Nanobody mutations against an HI0074 family subunit from Rhodothermus marinus

The nanobody covered a mostly helical surface, with hydrophobic and charged side chains close together, on the HI0074 family nucleotidyltransferase substrate-binding subunit of Rhodothermus marinus. All structures and binding outcomes described here were calculated, and none was measured.

Target sequence: MELNRVQERLAVARRAVRTLQAVLQVQPVTDIVRDAAIQRFEYSFETTWKAAQHFLRVFEAIEAASPRQVIRAAFQAGLLDEPEARQALAMLQDRNMTVHTYNEALARTLFARLQDYAALMDRWLQRMETRLNTSFL

Starting nanobody: QVQLQESGGGLVQAGGSLRLSCAASGSTSNIYRMGWYRQAPGKQRELVAVITPRRTFYADSVKGRFTISRDNAKNTVYLQMDSLRPEDTAVYYCNAVDGTLKLEAYWGQGTQVTVSS

Residues were numbered sequentially along each chain, without an antibody numbering scheme. At the start, the binder's CDR1 lay against target D31, I32, D35 and Q39, its CDR2 reached target E42 and the loop around Y102, and its CDR3 met target T19, I32, V33, A36 and R40. Each step mutated the baseline, meaning the best design up to that point, and was compared with it.

Step 1. L101G and E104T, both in CDR3, left predicted affinity about unchanged. Binder L101 had rested against target T19. Glycine gave up that contact but formed a backbone hydrogen bond to target R40, while binder T100 lost its own. Binder position 104 had no lasting contact as either residue. The losses and the new bond may have roughly balanced, and the starting design remained the baseline.

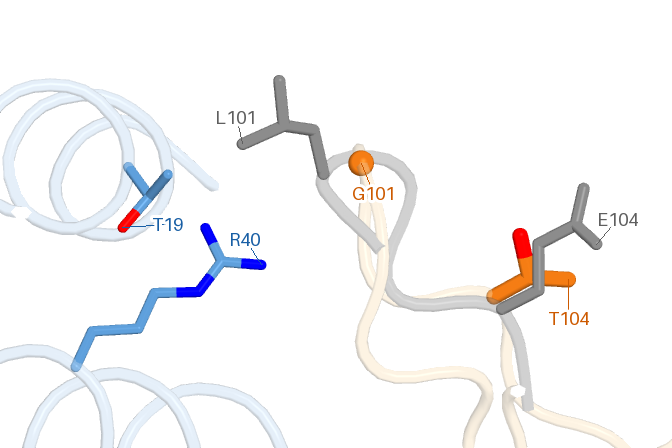
L101G and E104T with target T19 and R40; in the close-ups, old side chains are gray, new ones orange and target residues blue. Throughout, dashed lines are the polar contacts of just the one model drawn; the discussion ignores those that don't recur across predictions.

Step 2. R55L in CDR2 was disfavored by the calculation. Binder R55 had formed a salt bridge with target E42, donated a hydrogen bond to the backbone of target T98 and leaned on target Y102. Leucine could supply neither polar interaction, a likely reason for the result, although the mutant could not be placed reliably enough to read its contacts. R55 was retained.

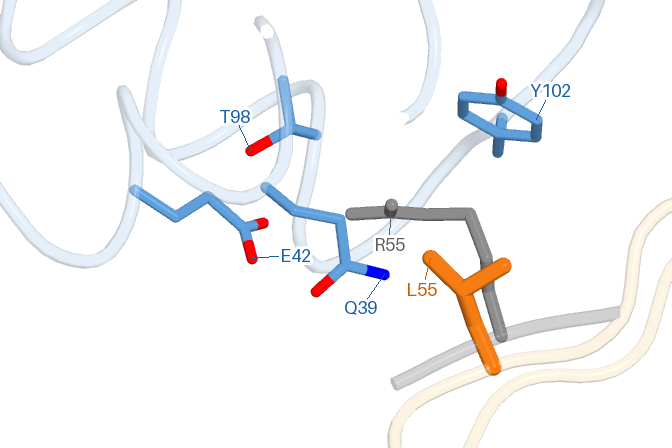
R55L with target Q39, E42, T98 and Y102.

Step 3. With Y32W in CDR1, predicted affinity increased. The binder's tyrosine had lain against target Q39 alone. Tryptophan covered target D35, A36 and Q39 and also hydrogen-bonded to Q39. Its larger ring system apparently suited this stretch of helix, where the small alanine leaves room for a flat side chain. Y32W entered the baseline.

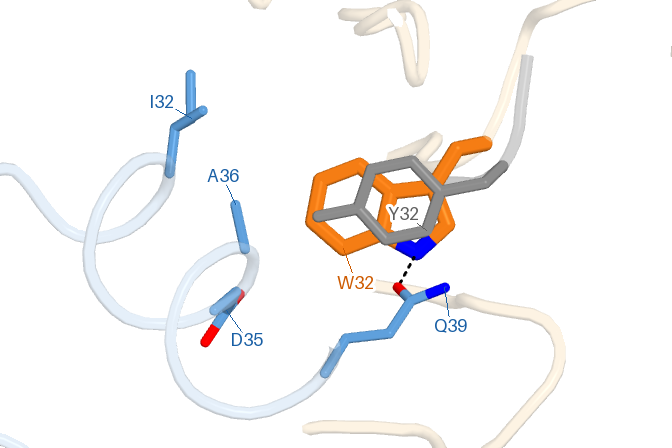
Y32W with target I32, D35, A36 and Q39.

Step 4. W32R, at the same position, produced a large predicted loss. No trustworthy binding geometry emerged to replace the tryptophan's contacts with target D35, A36 and Q39. An arginine might have been expected to pair with D35, but the result suggested that a broad ring was worth more here than a flexible positive charge. The baseline kept W32.

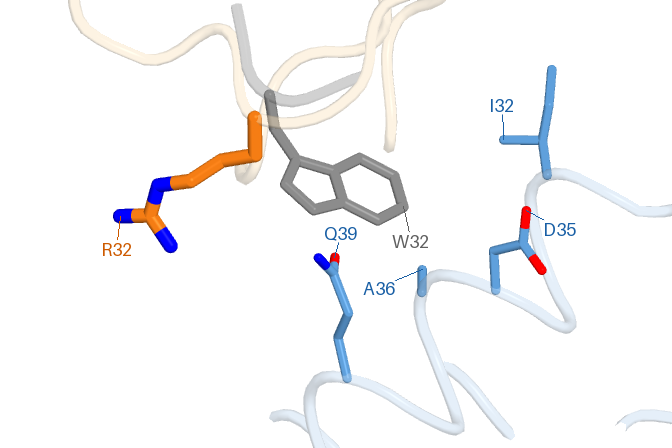
W32R with target I32, D35, A36 and Q39.

Step 5. F57T in CDR2 and T100S in CDR3 were together predicted to be advantageous. Binder F57 had packed against target E104, whereas threonine only grazed target Y102. Binder S100 kept the backbone hydrogen bond to target R40. Further along the binder's loop, L101 added contact with target A22 and a backbone hydrogen bond to R40, and K102 reached target V26. A better-seated CDR3 may explain the gain, though neither mutation could be credited alone. Both were carried forward.

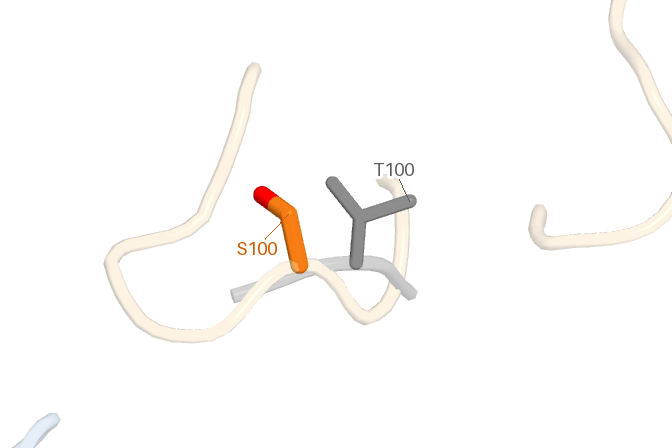
T100S, with no target residue near enough to be drawn.

Step 6. S100T and A105L, both in CDR3, made predicted binding weaker. Binder position 100 still hydrogen-bonded through its backbone to target R40, and binder L105 packed against target I32, which the alanine had only brushed. These contacts did not explain the decline, and the baseline stayed as it was.

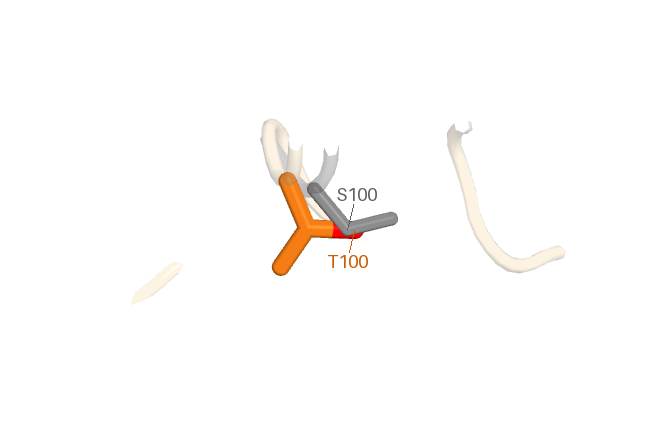
S100T, with no target residue within drawing range.

Step 7. For S100N with L103M in CDR3, predicted affinity decreased. Binder N100 lost the backbone hydrogen bond to target R40. Binder M103 kept the leucine's contacts with target V23, V33 and A36 and added V26 and R40. However, binder L101 lost target A22 and its bond to R40, and binder K102 left target V26. The wider reach of one side chain seemed not to make up for a loosened loop. Neither mutation was kept.

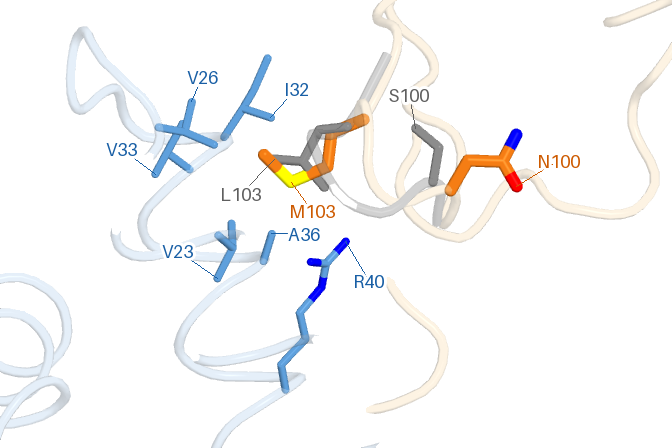
L103M and S100N with target V23, V26, V33, A36 and R40.

Step 8. R54M in CDR2 and L101F in CDR3 gave a predicted loss. Binder R54 had packed against target E42 and formed a salt bridge with it, while the neutral methionine hardly reached it. Binder F101 still covered target T19 and A22 but lacked the backbone hydrogen bond to target R40, and binder K102 again lost target V26. Either the missing charge or the disturbed loop could have been responsible. The baseline did not change.

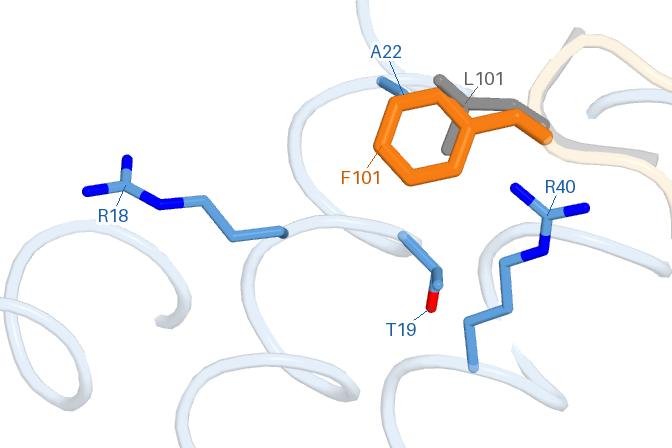
L101F with target R18, T19, A22 and R40.

Step 9. R33L in CDR1 with G99E in CDR3 was predicted to be severely damaging. Binder R33 had formed salt bridges with target D31 and D35 and packed against I32 and D35, and binder G99 had made a backbone hydrogen bond to target R40. The mutant's placement was too uncertain to assign contacts. Leaving two aspartates without their positive partner was a plausible cause, but the glutamate's share was unknown. Both mutations were dropped.

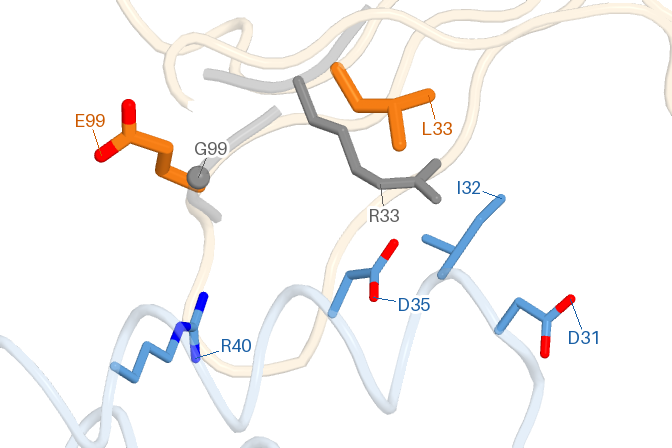
R33L and G99E with target D31, I32, D35 and R40.

Step 10. After L103F in CDR3, predicted binding was much weaker. The binder's leucine had sat among target V23, V33 and A36. Phenylalanine touched A36 and R40 but neither valine, and binder L101 lost target T19, A22 and its hydrogen bond to R40. The rigid ring probably fitted this hydrophobic patch poorly and displaced the neighboring part of the loop. L103 stayed in the baseline.

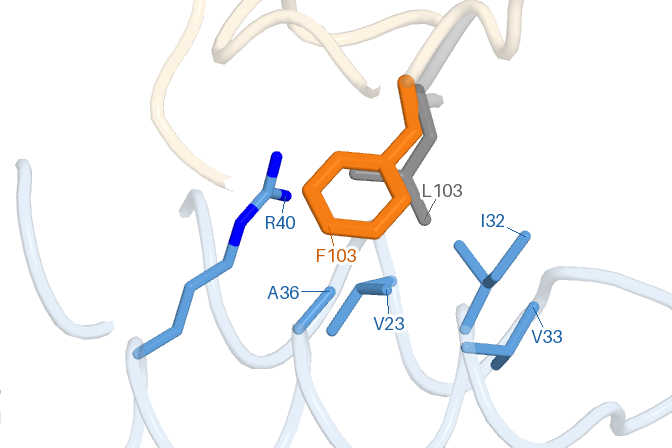
L103F with target V23, V33, A36 and R40.

Step 11. The combination of R33S in CDR1 and K102R in CDR3 was disfavored by the calculation. Binder S33 only skimmed target I32 and lacked the salt bridges to target D31 and D35, while binder R102 touched target V26 as the lysine had. Binder V50 and T52 picked up target I32, and T52 hydrogen-bonded to D35, but binder Y37 lost D31 and binder R54 lost its packing against target E42. The new contacts apparently did not replace the charge pairs, and the pair was discarded.

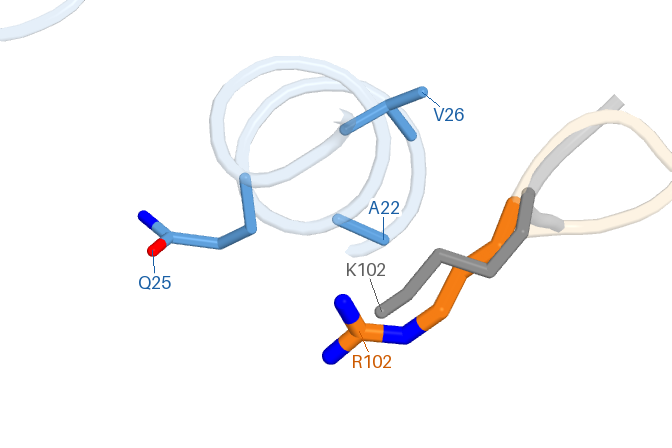
K102R with target A22, Q25 and V26.

Step 12. R55T in CDR2 lowered predicted affinity. The binder's threonine held no persistent contact, so the links to target E42, T98 and Y102 all disappeared from this position. With both leucine and threonine disfavored, the site appeared to need arginine's length and charged tip, for which a short polar side chain was no substitute. The baseline kept R55.

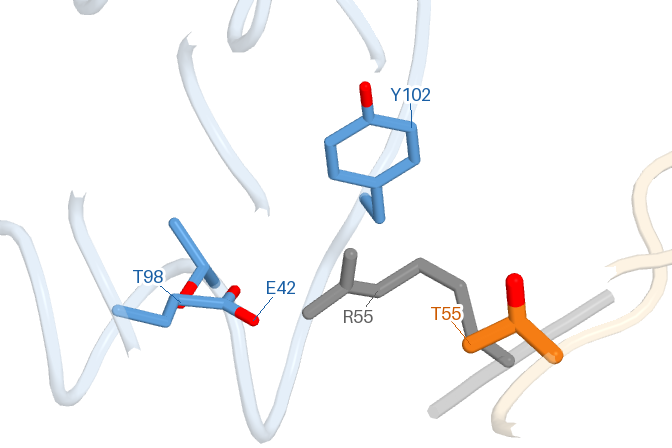
R55T with target E42, T98 and Y102.

Step 13. R54K in CDR2 and G99W in CDR3 brought a predicted gain. Binder K54 preserved the salt bridge to target E42 and shifted its packing to target Q39. Binder W99 exchanged the glycine's backbone hydrogen bond to target R40 for side-chain contact with A36, Q39 and R40. Binder W32 regained its hydrogen bond to Q39, while binder R33 stopped packing against target D35 and binder L103 lost target V33. Covering more helix while conserving the charge pair was a likely explanation, though the two effects were not separated. This design became the baseline.

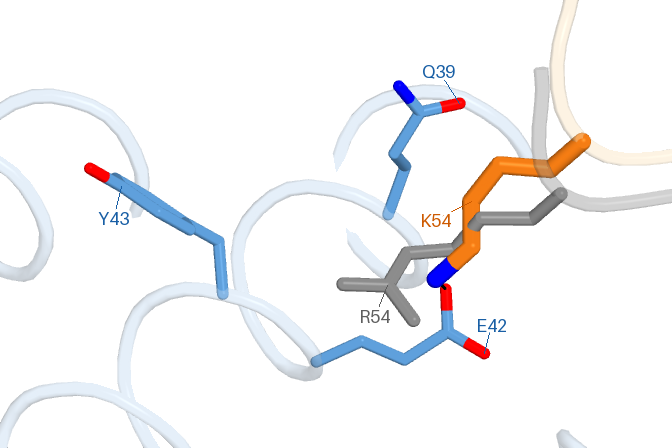
R54K with target Q39, E42 and Y43.

Step 14. With W99T in CDR3, predicted binding was weaker. The binder's threonine scarcely reached target R40 and left the ring's other contacts, A36 and Q39, unfilled. Binder W32 lost its hydrogen bond to target Q39 and binder K54 its packing there, although binder R33 and L103 recovered the contacts lost in step 13. Because K54 was unchanged, the comparison supported a contribution from the tryptophan itself, probably through its broad surface. W99 was retained.

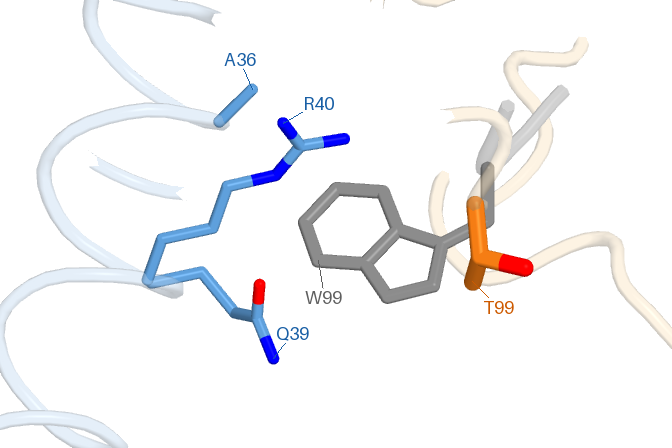
W99T with target A36, Q39 and R40.

Step 15. T52I in CDR2 was strongly disfavored by the calculation. Binder position 52 made only marginal contact with target Q39 before and after, so its own contacts did not account for the result. Nearby, binder K54 lost both Q39 and its salt bridge to target E42, and further away binder K102 lost target V26. Replacing the hydroxyl with a bulkier nonpolar group may have shifted CDR2. The baseline kept T52.

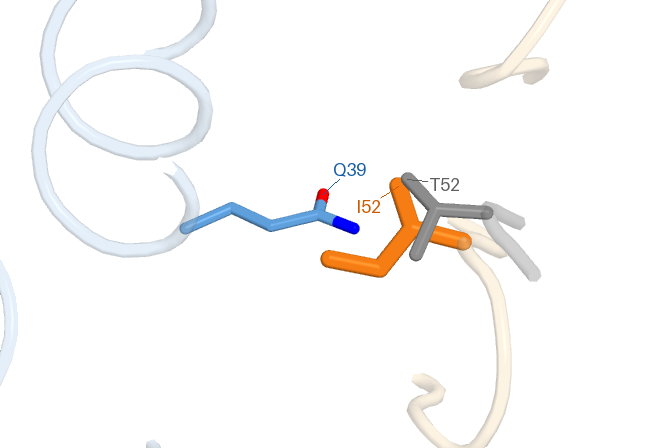
T52I with target Q39.

Step 16. For R33L in CDR1 with V97F in CDR3, predicted affinity fell sharply. Binder R33 had paired with target D31 and D35, and both it and binder V97 had rested against target I32. The mutant could not be positioned with confidence. Every design lacking R33 had now been disfavored, which pointed to its salt bridges, but each had carried a second mutation, and crowding by phenylalanine remained possible here. Neither change was adopted.

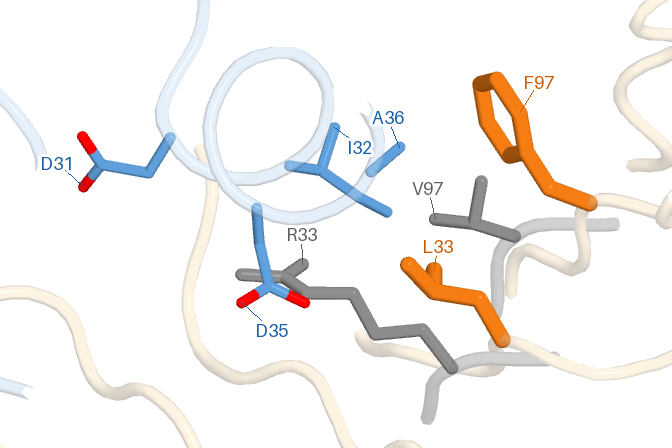
R33L and V97F with target D31, I32, D35 and A36.

Step 17. W32H in CDR1 and V50Y in CDR2 resulted in a predicted loss. Binder H32 still hydrogen-bonded to target Q39 but lost the tryptophan's packing along D35, A36 and Q39. Binder Y50 packed against and hydrogen-bonded to target D35, which the valine had barely reached. Binder T52 gained a hydrogen bond to target Q39, and binder R55 gained a salt bridge to D35 while losing its bond to target T98. The added polar contacts seemed not to offset these losses, and the baseline stood.

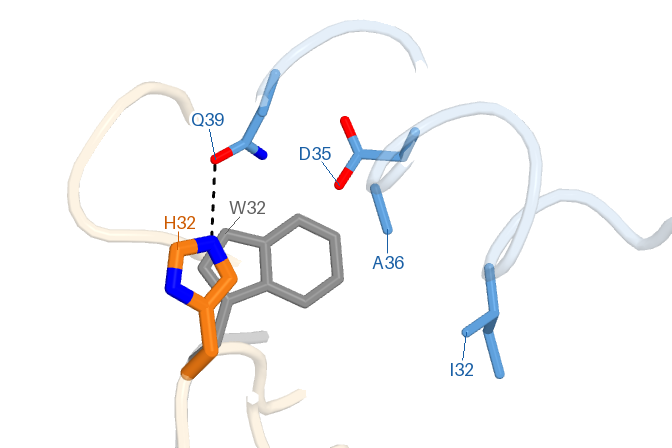
W32H with target I32, D35, A36 and Q39.

The best design overall came from step 13 and carried Y32W, R54K, F57T, G99W and T100S. Its predicted binding was much stronger than that of the starting nanobody, and its interface was modelled with confidence.

Final nanobody: QVQLQESGGGLVQAGGSLRLSCAASGSTSNIWRMGWYRQAPGKQRELVAVITPKRTTYADSVKGRFTISRDNAKNTVYLQMDSLRPEDTAVYYCNAVDWSLKLEAYWGQGTQVTVSS

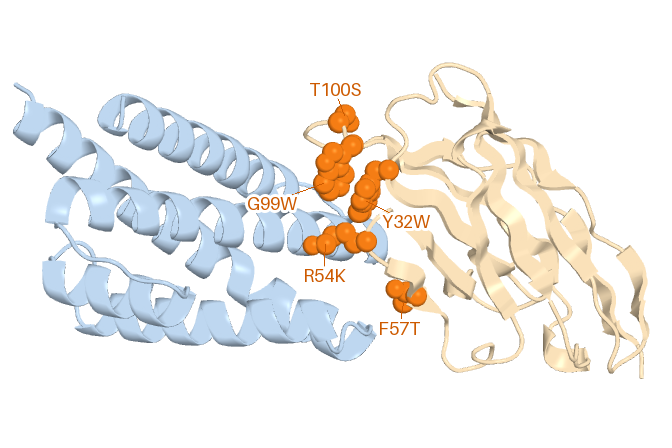
The whole final complex, with the target in pale blue, the binder in pale orange and side chains that differ from the start as orange spheres.

The predictions favored broad aromatic side chains over the target helix spanning D35 to R40, with tryptophan at binder positions 32 and 99. They also favored positive charges facing the target's acidic residues: binder R33 at D31 and D35, and binder K54 and R55 at E42, with R55 long enough to reach target T98 and Y102 as well. Framework Y37 of the binder supplied a further hydrogen bond to target D31.

On the hydrophobic side, the favored design placed binder L103 against target V23 and A36, and binder V97 against target I32. Binder S100 and L101 held target R40 through backbone hydrogen bonds, while L101 covered target T19 and A22 and binder K102 met target V26. The side chain at 101 appeared less critical, since glycine was tolerated in the starting design alongside E104T.

The calculations argued against arginine at binder position 32, leucine or threonine at 55, isoleucine at 52, threonine at 99 and phenylalanine at 103. Less directly, because the evidence came from paired mutations, they argued against removing the charge at binder position 33 or 54. Extra contacts at one position were generally not favored when they came with the loss of salt bridges or of CDR3's hold on the target.